The target is a PepSY domain-containing protein from Capnocytophaga: MDYNSTKKHTQKWQWEIMRKSKYLKTLILVMCLFLISCKTMSYKQIQAISCTCNDTILQADKKLPIPPPGRIKNDSLDISVSNWYREKGNEGYLKYIDNLKTNERKMIYYDLGGNIKESLLSIPYEFIGRKFSFDESGNIKEIINHDEGWNICAFQALAIAKKRAGNNYYKEDVLDPLWQIRKTKLKDKDIWVVHYSNKKYKTISLYIDRNTGKIVKRVKH

The starting binder is a 124-residue nanobody: QVQLVESGGGLVQTGDSLRLSCAASGRTIFINAMGWFRQAPGKERELVAAIDWSLGNAYYADFAKGRFTISRDNAKNMLYLRMSSLKPEDTAVYYCAASLRRTIIQTVEDVNYWGQGTQVTVSS

Modelled complex:
């Protein structure tokens, strides 16, 4: 038997195994990068999402007619006034202006005479934008910015969560508020959490860094 | 799905107090508002009190102001209604209600889930 021919054949076979292994490693890397790209947003994509919110005070909102107007609802807006009452002598009217397209709720507190006291904006479960407090003359007395310290806004956090979920979320008709966005703590750090239901009706919680928008924790309940 | 179970109803005398409880279970993380309604025989179901589950704002029907107090325990998923100075006209079935879409409940159209109700009877 020719030892040189056998040795040459063994080296060729080893070289082809190494080449196939490199190809497999490259293919695995490309698949991992593709999978990451399908479920994450780049910084550029996050920055393209508007954080503008409708916290403005209209001149018409500074005085509530008494008796208050009835509920007005269409496919874009739901405007209502209710009594608010915390205790005897601490009561008035609360106007809700619900934007049904954005899920923003403007809340305007009035005294019993219909004079504006306070205005703030929320999405389901969290305040966003500016809170305005008013003096007895209806002039702005104080502004508190609920967005202070949150480089990633609620709308960006929602988009990040939706990208991560892909098509794997349970959607009932007319239940858009089932995406719950909250400010919370994780290991003593302020963070976004977004709750939704997957297609198997399990609650998913995504924890999103308020500065970078990275998903740092995922909980399936 | 959200399940609501009321308790604490019963027969009481005029002037008595009573505390109703409502236990929420299931997909409770998605509850946006809760409230109490009542329905007397031959009458339509009417709001008693409501609370914003997230923000804690509460409001009351005129007949309930100063007599009834709505409260919540988010850790236990419990809603309460303390009723004091009860009158015969408060006799009704009391229903727990939850909304997934509204941050406050004002009418029956705002409600996504109802409990089975608990009877309150106030004798003269």
């Amino acid at each position: 038997m020719d030892y040189n021919s056998t040795k040459k054949h063994t080296q060729k076979w080893q070289w082809e195994i190494m080449r196939k292994s490199k190809y497999l490693k490259t293919l695995i890397l490309v698949m991992c990068l593709f999978l990451i790209s399908c479920k994450t947003m780049s910084y550029k994509q996050i920055q393209a999402i508007s954080c503008t919110c409708n916290d403005t005070i209209l001149q018409a909102d500074k005085k509530l007619p008494i008796p208050p107007p009835g509920r007005i609802k269409n496919d874009s807006l739901d405007i209502s006034v209710s009594n608010w009452y915390r205790e005897k002598g601490n009561e008035g009217y609360l106007k809700y202006i619900d934007n049904l397209k954005t899920n923003e709720r403007k809340m305007i507190y009035y005294d019993l005479g219909g004079n504006i006291k306070e205005s703030l904006l929320s999405i389901p479960y969290e305040f966003i934008g500016r809170k305005f407090s008013f003096d007895e003359s209806g002039n702005i007395k104080e502004i508190i910015n609920h967005d202070e310290g949150w480089n990633i806004c609620a709308f960006q956090a929602l988009a990040i969560a939706k990208k991560r979920a892909g098509n794997n979320y349970y959607k009932e008709d007319v239940l858009d508020p089932l995406w719950q966005i909250r400010k919370t703590k994780l290991k003593d750090k302020d963070i976004w959490v977004v709750h939704y239901s997957n297609k198997k009706y399990k609650t998913i919680s995504l924890y999103i860094d308020r500065n970078t928008g990275k998903i740092v924790k995922r909980v399936k309940h | 799905q959200v399940q609501l179970v009321e308790s604490g109803g019963g027969l009481v005398q005029t002037g008595d107090s009573l505390r109703l409880s409502c236990a929420a279970s299931g997909r409770t993380i998605f509850i946006n508002a809760m409230g109490w309604f009542r329905q007397a025989p031959g009458k339509e179901r009417e709001l008693v009190a409501a609370i914003d589950w997230s923000l804690g704002n509460a409001y009351y029907a005129d007949f309930a102001k100063g007599r009834f107090t709505i409260s919540r325990d988010n850790a236990k998923n419990m809603l309460y209604l303390r009723m004091s100075s009860l009158k015969p006209e408060d006799t009704a079935v009391y229903y727990c209600a939850a909304s997934l879409r509204r941050t406050i409940i004002q009418t029956v159209e705002d409600v996504n889930y109802w409990g089975q109700g608990t009877q309150v009877t106030v004798s003269s």

The site is a face of target strands with adjoining loops. The binder's CDR1 meets target Tyr125, Gln180 and His195, CDR2 reaches target Ser82 and Phe127, and CDR3 spans target Arg71, Arg105 and Leu175. Numbering is sequential along each chain and follows no antibody scheme. All structures and binding outcomes here are predicted, not measured. Each round mutates the best design so far, called the reference.

## Round 1: Leu55Phe, Gln106Asn

Leu55 in CDR2 rests against target Phe127, and Gln106 in CDR3 hydrogen-bonds to target Ser80. With both mutations, the predicted grip on the target stays about the same, and the starting design remains the reference.

Both replacements keep those contacts, though binder Ser54 loses its bond to the target Tyr125 backbone. The swaps preserve hydrophobic and amide character respectively, which may explain the tolerance.

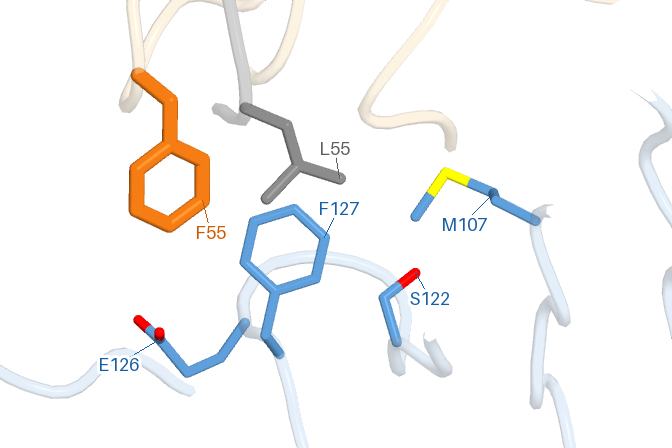
Leu55Phe near target Met107 and Phe127, with the old side chain gray, the new one orange and target residues blue. Here and below, any dashes link polar atoms that lie close in one sampled model; a bond that most other predictions lack is treated as absent in the text.

## Round 2: Tyr59Arg, Leu100Phe, Arg101Trp

Tyr59 in CDR2 touches target Ser82, while Leu100 and Arg101 in CDR3 touch target Leu175 and Val174, respectively. The trio is flagged for a possible loss of predicted affinity and is dropped.

The variant has no reliable pose, so contacts cannot show which mutation is responsible.

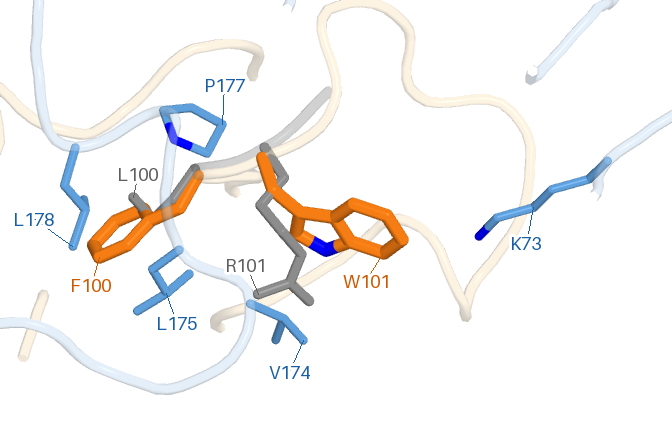
Arg101Trp and Leu100Phe, laid onto the earlier pose near target Val174, Leu175 and Leu178.

## Round 3: Ser54Trp, Ile104Pro, Gln106Phe

Ser54 in CDR2 bonds to the target Tyr125 backbone. In CDR3, Ile104 lies against target Tyr96 and Arg105, and Gln106 bonds to target Ser80. Carrying these mutations, the binder is expected to attach far more firmly, and it becomes the reference.

Trp54 meets target Tyr125 and Arg182, plausible partners for a broad aromatic ring. Pro104 sits against target Asp78, Ser80 and Tyr96 and may stiffen its loop, while Phe106 finds no lasting contact. No mutation can be credited separately.

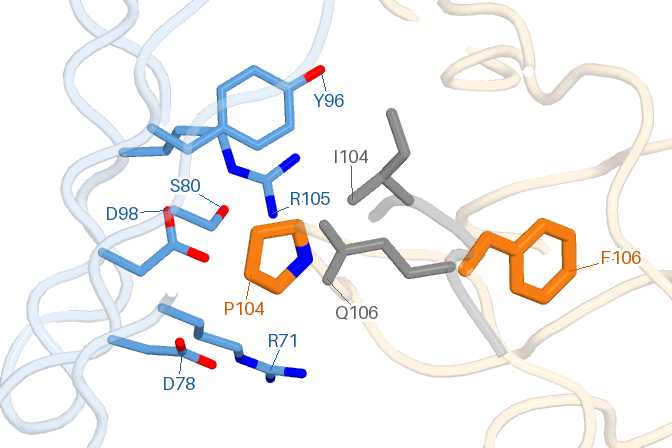
Ile104Pro and Gln106Phe near target Asp78, Ser80 and Tyr96, with the old binder laid onto the new pose.

## Round 4: Ile29Leu, Asn57Asp, Leu100Arg

Ile29 in CDR1 contacts target Gln180 and His195, Asn57 in CDR2 bonds to target Tyr96, and Leu100 now leans on target Leu178. The prediction is a poorer binder than the reference, which stands.

Leu29 keeps the old contacts, Asp57 switches to target Tyr109, and Arg100 moves to target Leu175. The new charges are the likelier culprits, though neither is isolated here.

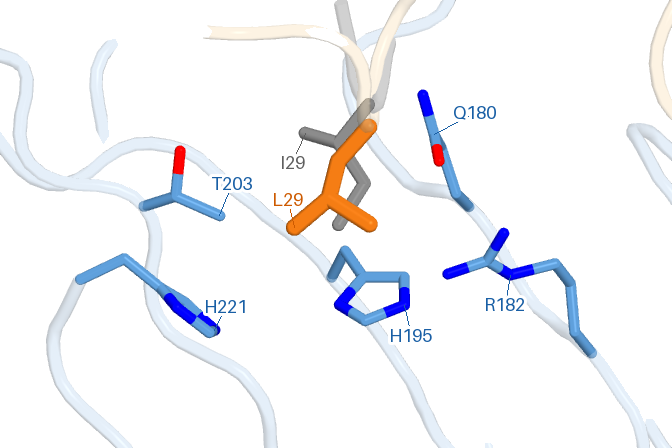
Ile29Leu beside target Gln180 and His195.

## Round 5: Arg101Gly

Arg101 lies against target Leu175. The model says the mutation weakens the interface, so it is not kept.

Gly101 has no stable contact, and neighboring Arg102 loses its hydrogen bonds to target Ser122 and Ile123. Glycine probably both removes packing surface and loosens CDR3.

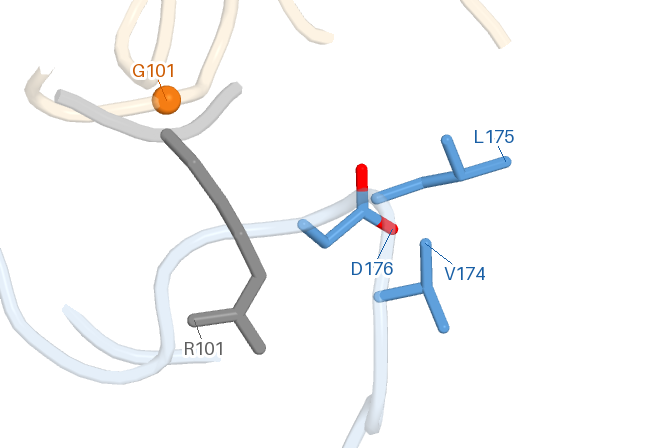
Arg101Gly beside target Val174, Leu175 and Asp176.

## Round 6: Leu55Glu

Leu55 rests on target Glu126 and Phe127. By the model's reckoning, the variant is a far weaker binder than the reference, and it is discarded.

Glu55 holds no steady contact, the pose shifts, and binder Asn57 loses its bond to target Tyr96. A carboxylate is probably repelled by target Glu126 and makes a poor partner for the adjacent aromatic ring.

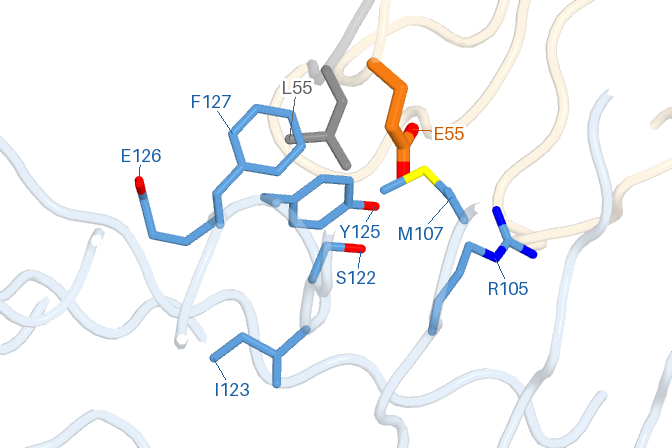
Leu55Glu near target Tyr125, Glu126 and Phe127.

## Round 7: Phe30Tyr, Leu55Val, Arg102Leu

Phe30 in CDR1 nestles among target Leu178, Gln180, His195, Tyr196 and Thr203. Leu55 touches target Glu126 and Phe127, and Arg102 in CDR3 bonds to target Ser122 and Ile123. The mutations greatly loosen the modelled grip and are dropped.

In a shifted pose, Tyr30 keeps only target Leu178, Val55 disengages, and Leu102 lies along target Pro124 to Phe127. Several anchors change together, so the cause cannot be narrowed to one.

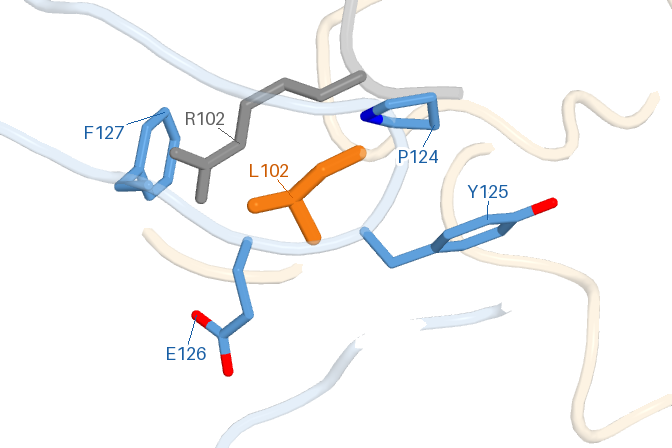
Arg102Leu near target Pro124 to Phe127, with the old binder laid onto the new pose.

## Round 8: Ile31Lys

Ile31 in CDR1 only grazes target Tyr125. The prediction flags a possible large affinity loss, and isoleucine stays.

No dependable pose emerges, and so slight a contact does not explain the result. Isoleucine may help support the shape of CDR1.

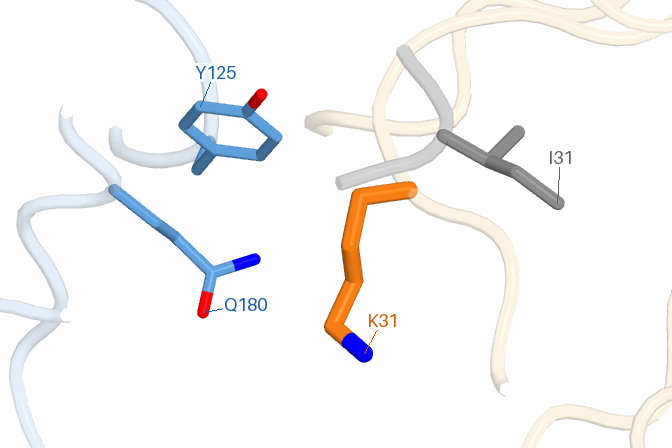
Ile31Lys, laid onto the earlier pose near target Tyr125 and Gln180.

## Round 9: Arg101Phe

Arg101 still lies against target Leu175. With phenylalanine here, the binder is predicted to attach more firmly, and it becomes the reference.

Phe101 only brushes target Leu175, Asp176 and Leu178, so contacts alone hardly explain the gain. An uncharged ring may suit these leucines better than arginine does, while supplying bulk that glycine lacks.

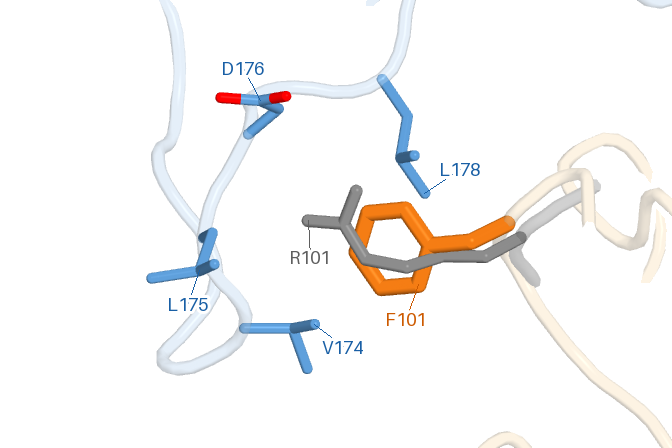
Arg101Phe beside target Leu175, Asp176 and Leu178.

## Round 10: Ile29Pro, Leu55Asp, Arg102Phe

Ile29 bonds through its backbone to target Gln180, Leu55 covers target Tyr125 to Phe127, and Arg102 bonds to target Ser122 and Ile123. The computed result is a far poorer binder than the reference, and it is set aside.

The variant cannot be placed with confidence. Each mutation is suspect: proline lacks a backbone NH, aspartate repeats the charge tried in round 6, and phenylalanine cannot make arginine's side-chain hydrogen bonds.

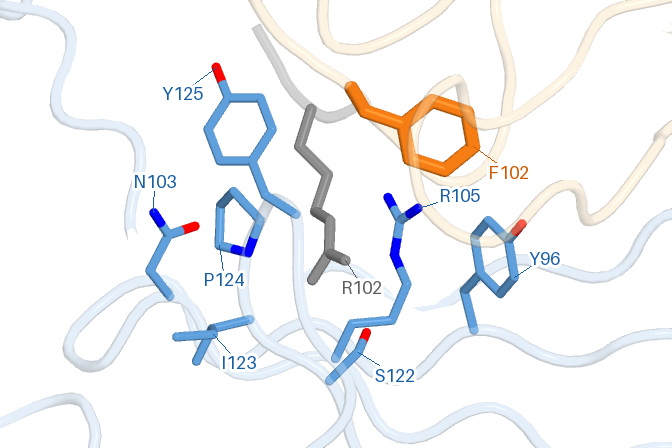
Arg102Phe, laid onto the earlier pose near target Arg105, Ser122 and Ile123.

## Round 11: Phe101Arg, Arg102Trp

Phe101 skims the target's Leu175 loop, and Arg102 bonds to target Ser122 and Ile123 despite the like charge of target Arg105 nearby. The model says this pair greatly weakens the interface, so the reference stands.

Arg101 finds no stable partner. Trp102 lies against target Asn103, Arg105, Ile123 and Pro124 but lacks the old hydrogen bonds. Their loss probably adds to the cost of undoing round 9.

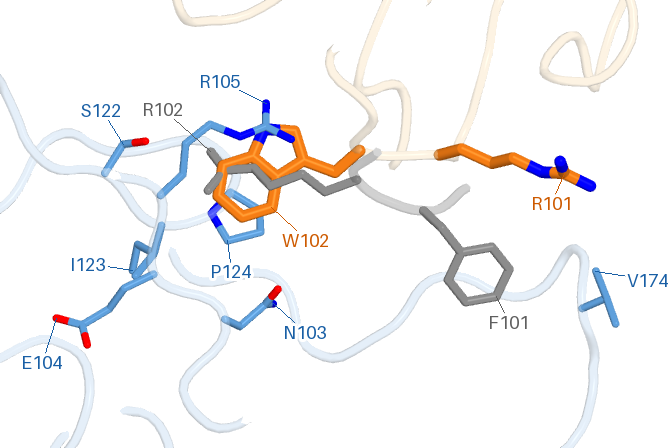
Arg102Trp and Phe101Arg with target Arg105, Ile123, Pro124 and Val174.

## Round 12: Leu100Arg

Leu100 leans on target Leu178. By the model's reckoning, the variant binds far more weakly than the reference, and leucine stays.

Arg100 scarcely reaches target Leu178, and binder Asp62, Arg102 and Thr103 each lose a hydrogen bond. A long, charged side chain seems to suit this nonpolar spot poorly and to unsettle the loop.

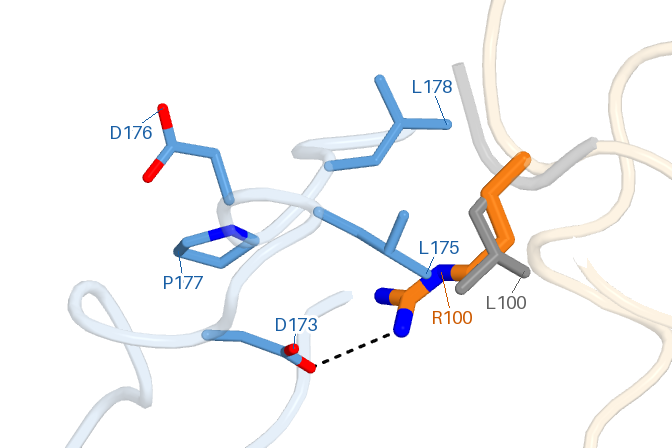
Leu100Arg near target Leu175, Pro177 and Leu178.

## Round 13: Trp54Phe, Phe101Tyr

Trp54 sits against target Tyr125 and Arg182, and Phe101 lightly touches the target's Leu175 loop. The two aromatic swaps sharply loosen the predicted grip and are not kept.

Phe54 loses target Arg182 and lies along target Tyr125 to Phe127, where binder Leu55 gives up contacts. Tyr101 bonds to the target Val174 backbone. The smaller ring at 54 may disturb CDR2 packing, but the added hydroxyl at 101 could also contribute.

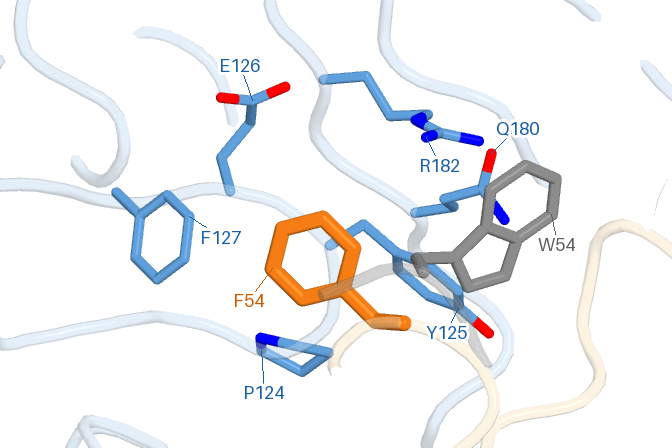
Trp54Phe among target Tyr125, Glu126, Phe127 and Arg182.

## Round 14: Ile29Leu, Ile105Met

Ile29 contacts target Gln180 and His195, and Ile105 in CDR3 touches target Arg71 and Ser80. The pair is flagged for a possible gain in predicted affinity, and the variant becomes the reference.

Leu29 adds packing against target Gln180, Met105 keeps the same partners, and binder Tyr59 gains target Tyr96. Side chains without isoleucine's branch near the backbone may settle more easily here. Neither mutation is tested alone, and Leu29 also appears in the weaker variant of round 4.

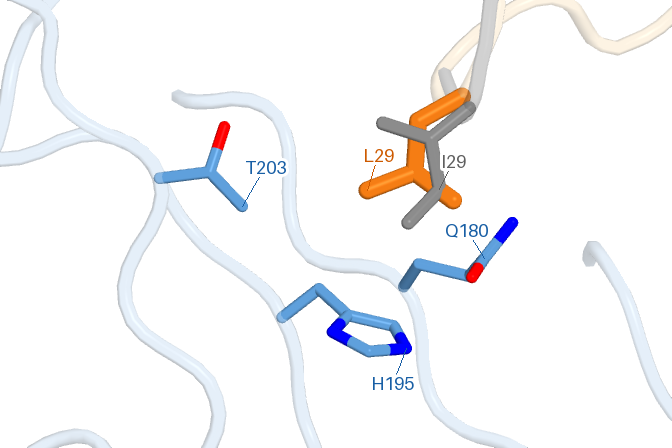
Ile29Leu with target Gln180, His195 and Thr203.

## Round 15: Phe101Gly, Thr103Ala

In CDR3, Phe101 now rests on target Leu175, and Thr103 grazes target Arg105. Carrying both mutations, the binder is expected to attach far less firmly, so they are dropped.

Ala103 keeps the faint contact, whereas Gly101 has no lasting one. Together with round 5, this points to glycine as the likelier cause.

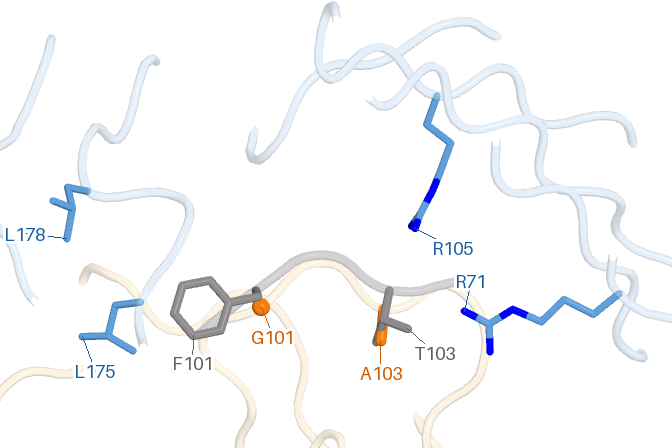
Phe101Gly and Thr103Ala near target Arg105, Leu175 and Leu178.

## Round 16: Leu100Arg, Phe101Gly

Leu100 brushes target Leu178, and Phe101 rests on target Leu175. The prediction is a far poorer binder than the reference, which is retained.

Arg100 forms a salt bridge with target Glu172 and touches target Leu175, while Gly101 disengages. Each replacement also fares badly alone, and the new ion pair apparently cannot compensate.

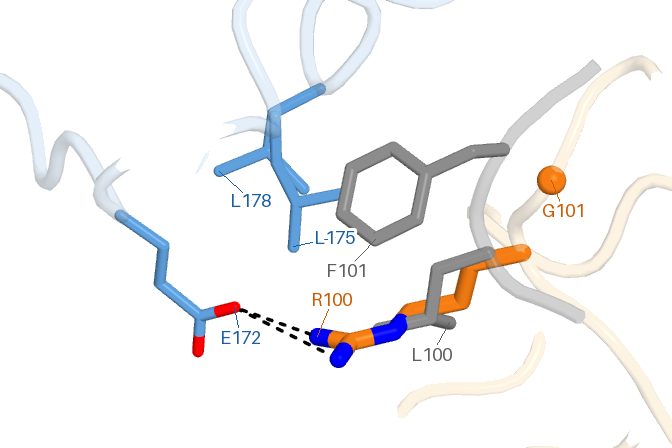
Leu100Arg and Phe101Gly near target Glu172, Leu175 and Leu178.

## What the predictions favor

The best design comes from round 14: QVQLVESGGGLVQTGDSLRLSCAASGRTLFINAMGWFRQAPGKERELVAAIDWWLGNAYYADFAKGRFTISRDNAKNMLYLRMSSLKPEDTAVYYCAASLFRTPMFTVEDVNYWGQGTQVTVSS

It carries Ile29Leu, Ser54Trp, Arg101Phe, Ile104Pro, Ile105Met and Gln106Phe. It is predicted to bind far better than the start, with a confidently modelled interface.

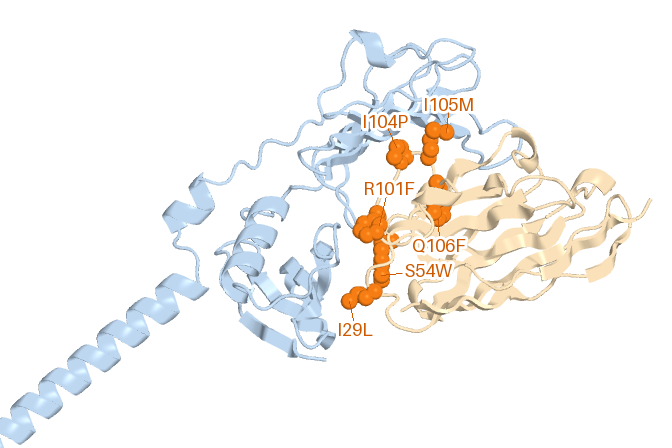
The final complex, with the target pale blue, the binder pale orange and side chains that differ from the start as orange spheres.

The predictions favor hydrophobic and aromatic side chains across all three CDRs. Single mutations give the clearest evidence: leucine over glutamate at binder position 55 beside target Glu126 and Phe127, isoleucine over lysine at 31, and Leu100 and Phe101 facing the target's Leu175 loop.

Combined mutations suggest keeping Leu29 and Phe30 against target Gln180 and His195, Trp54 against target Tyr125 and Arg182, and Pro104 and Met105 by target Ser80. Binder Arg102 appears to be the main polar anchor, bonding to target Ser122 and Ile123. Every variant replacing it fares far worse, though each carries other mutations too.

The predictions disfavor acids at binder position 55, positive charge at 31 or 100, and glycine at 101. A new salt bridge or hydrogen bond does not ensure better predicted binding when existing contacts are lost along the way.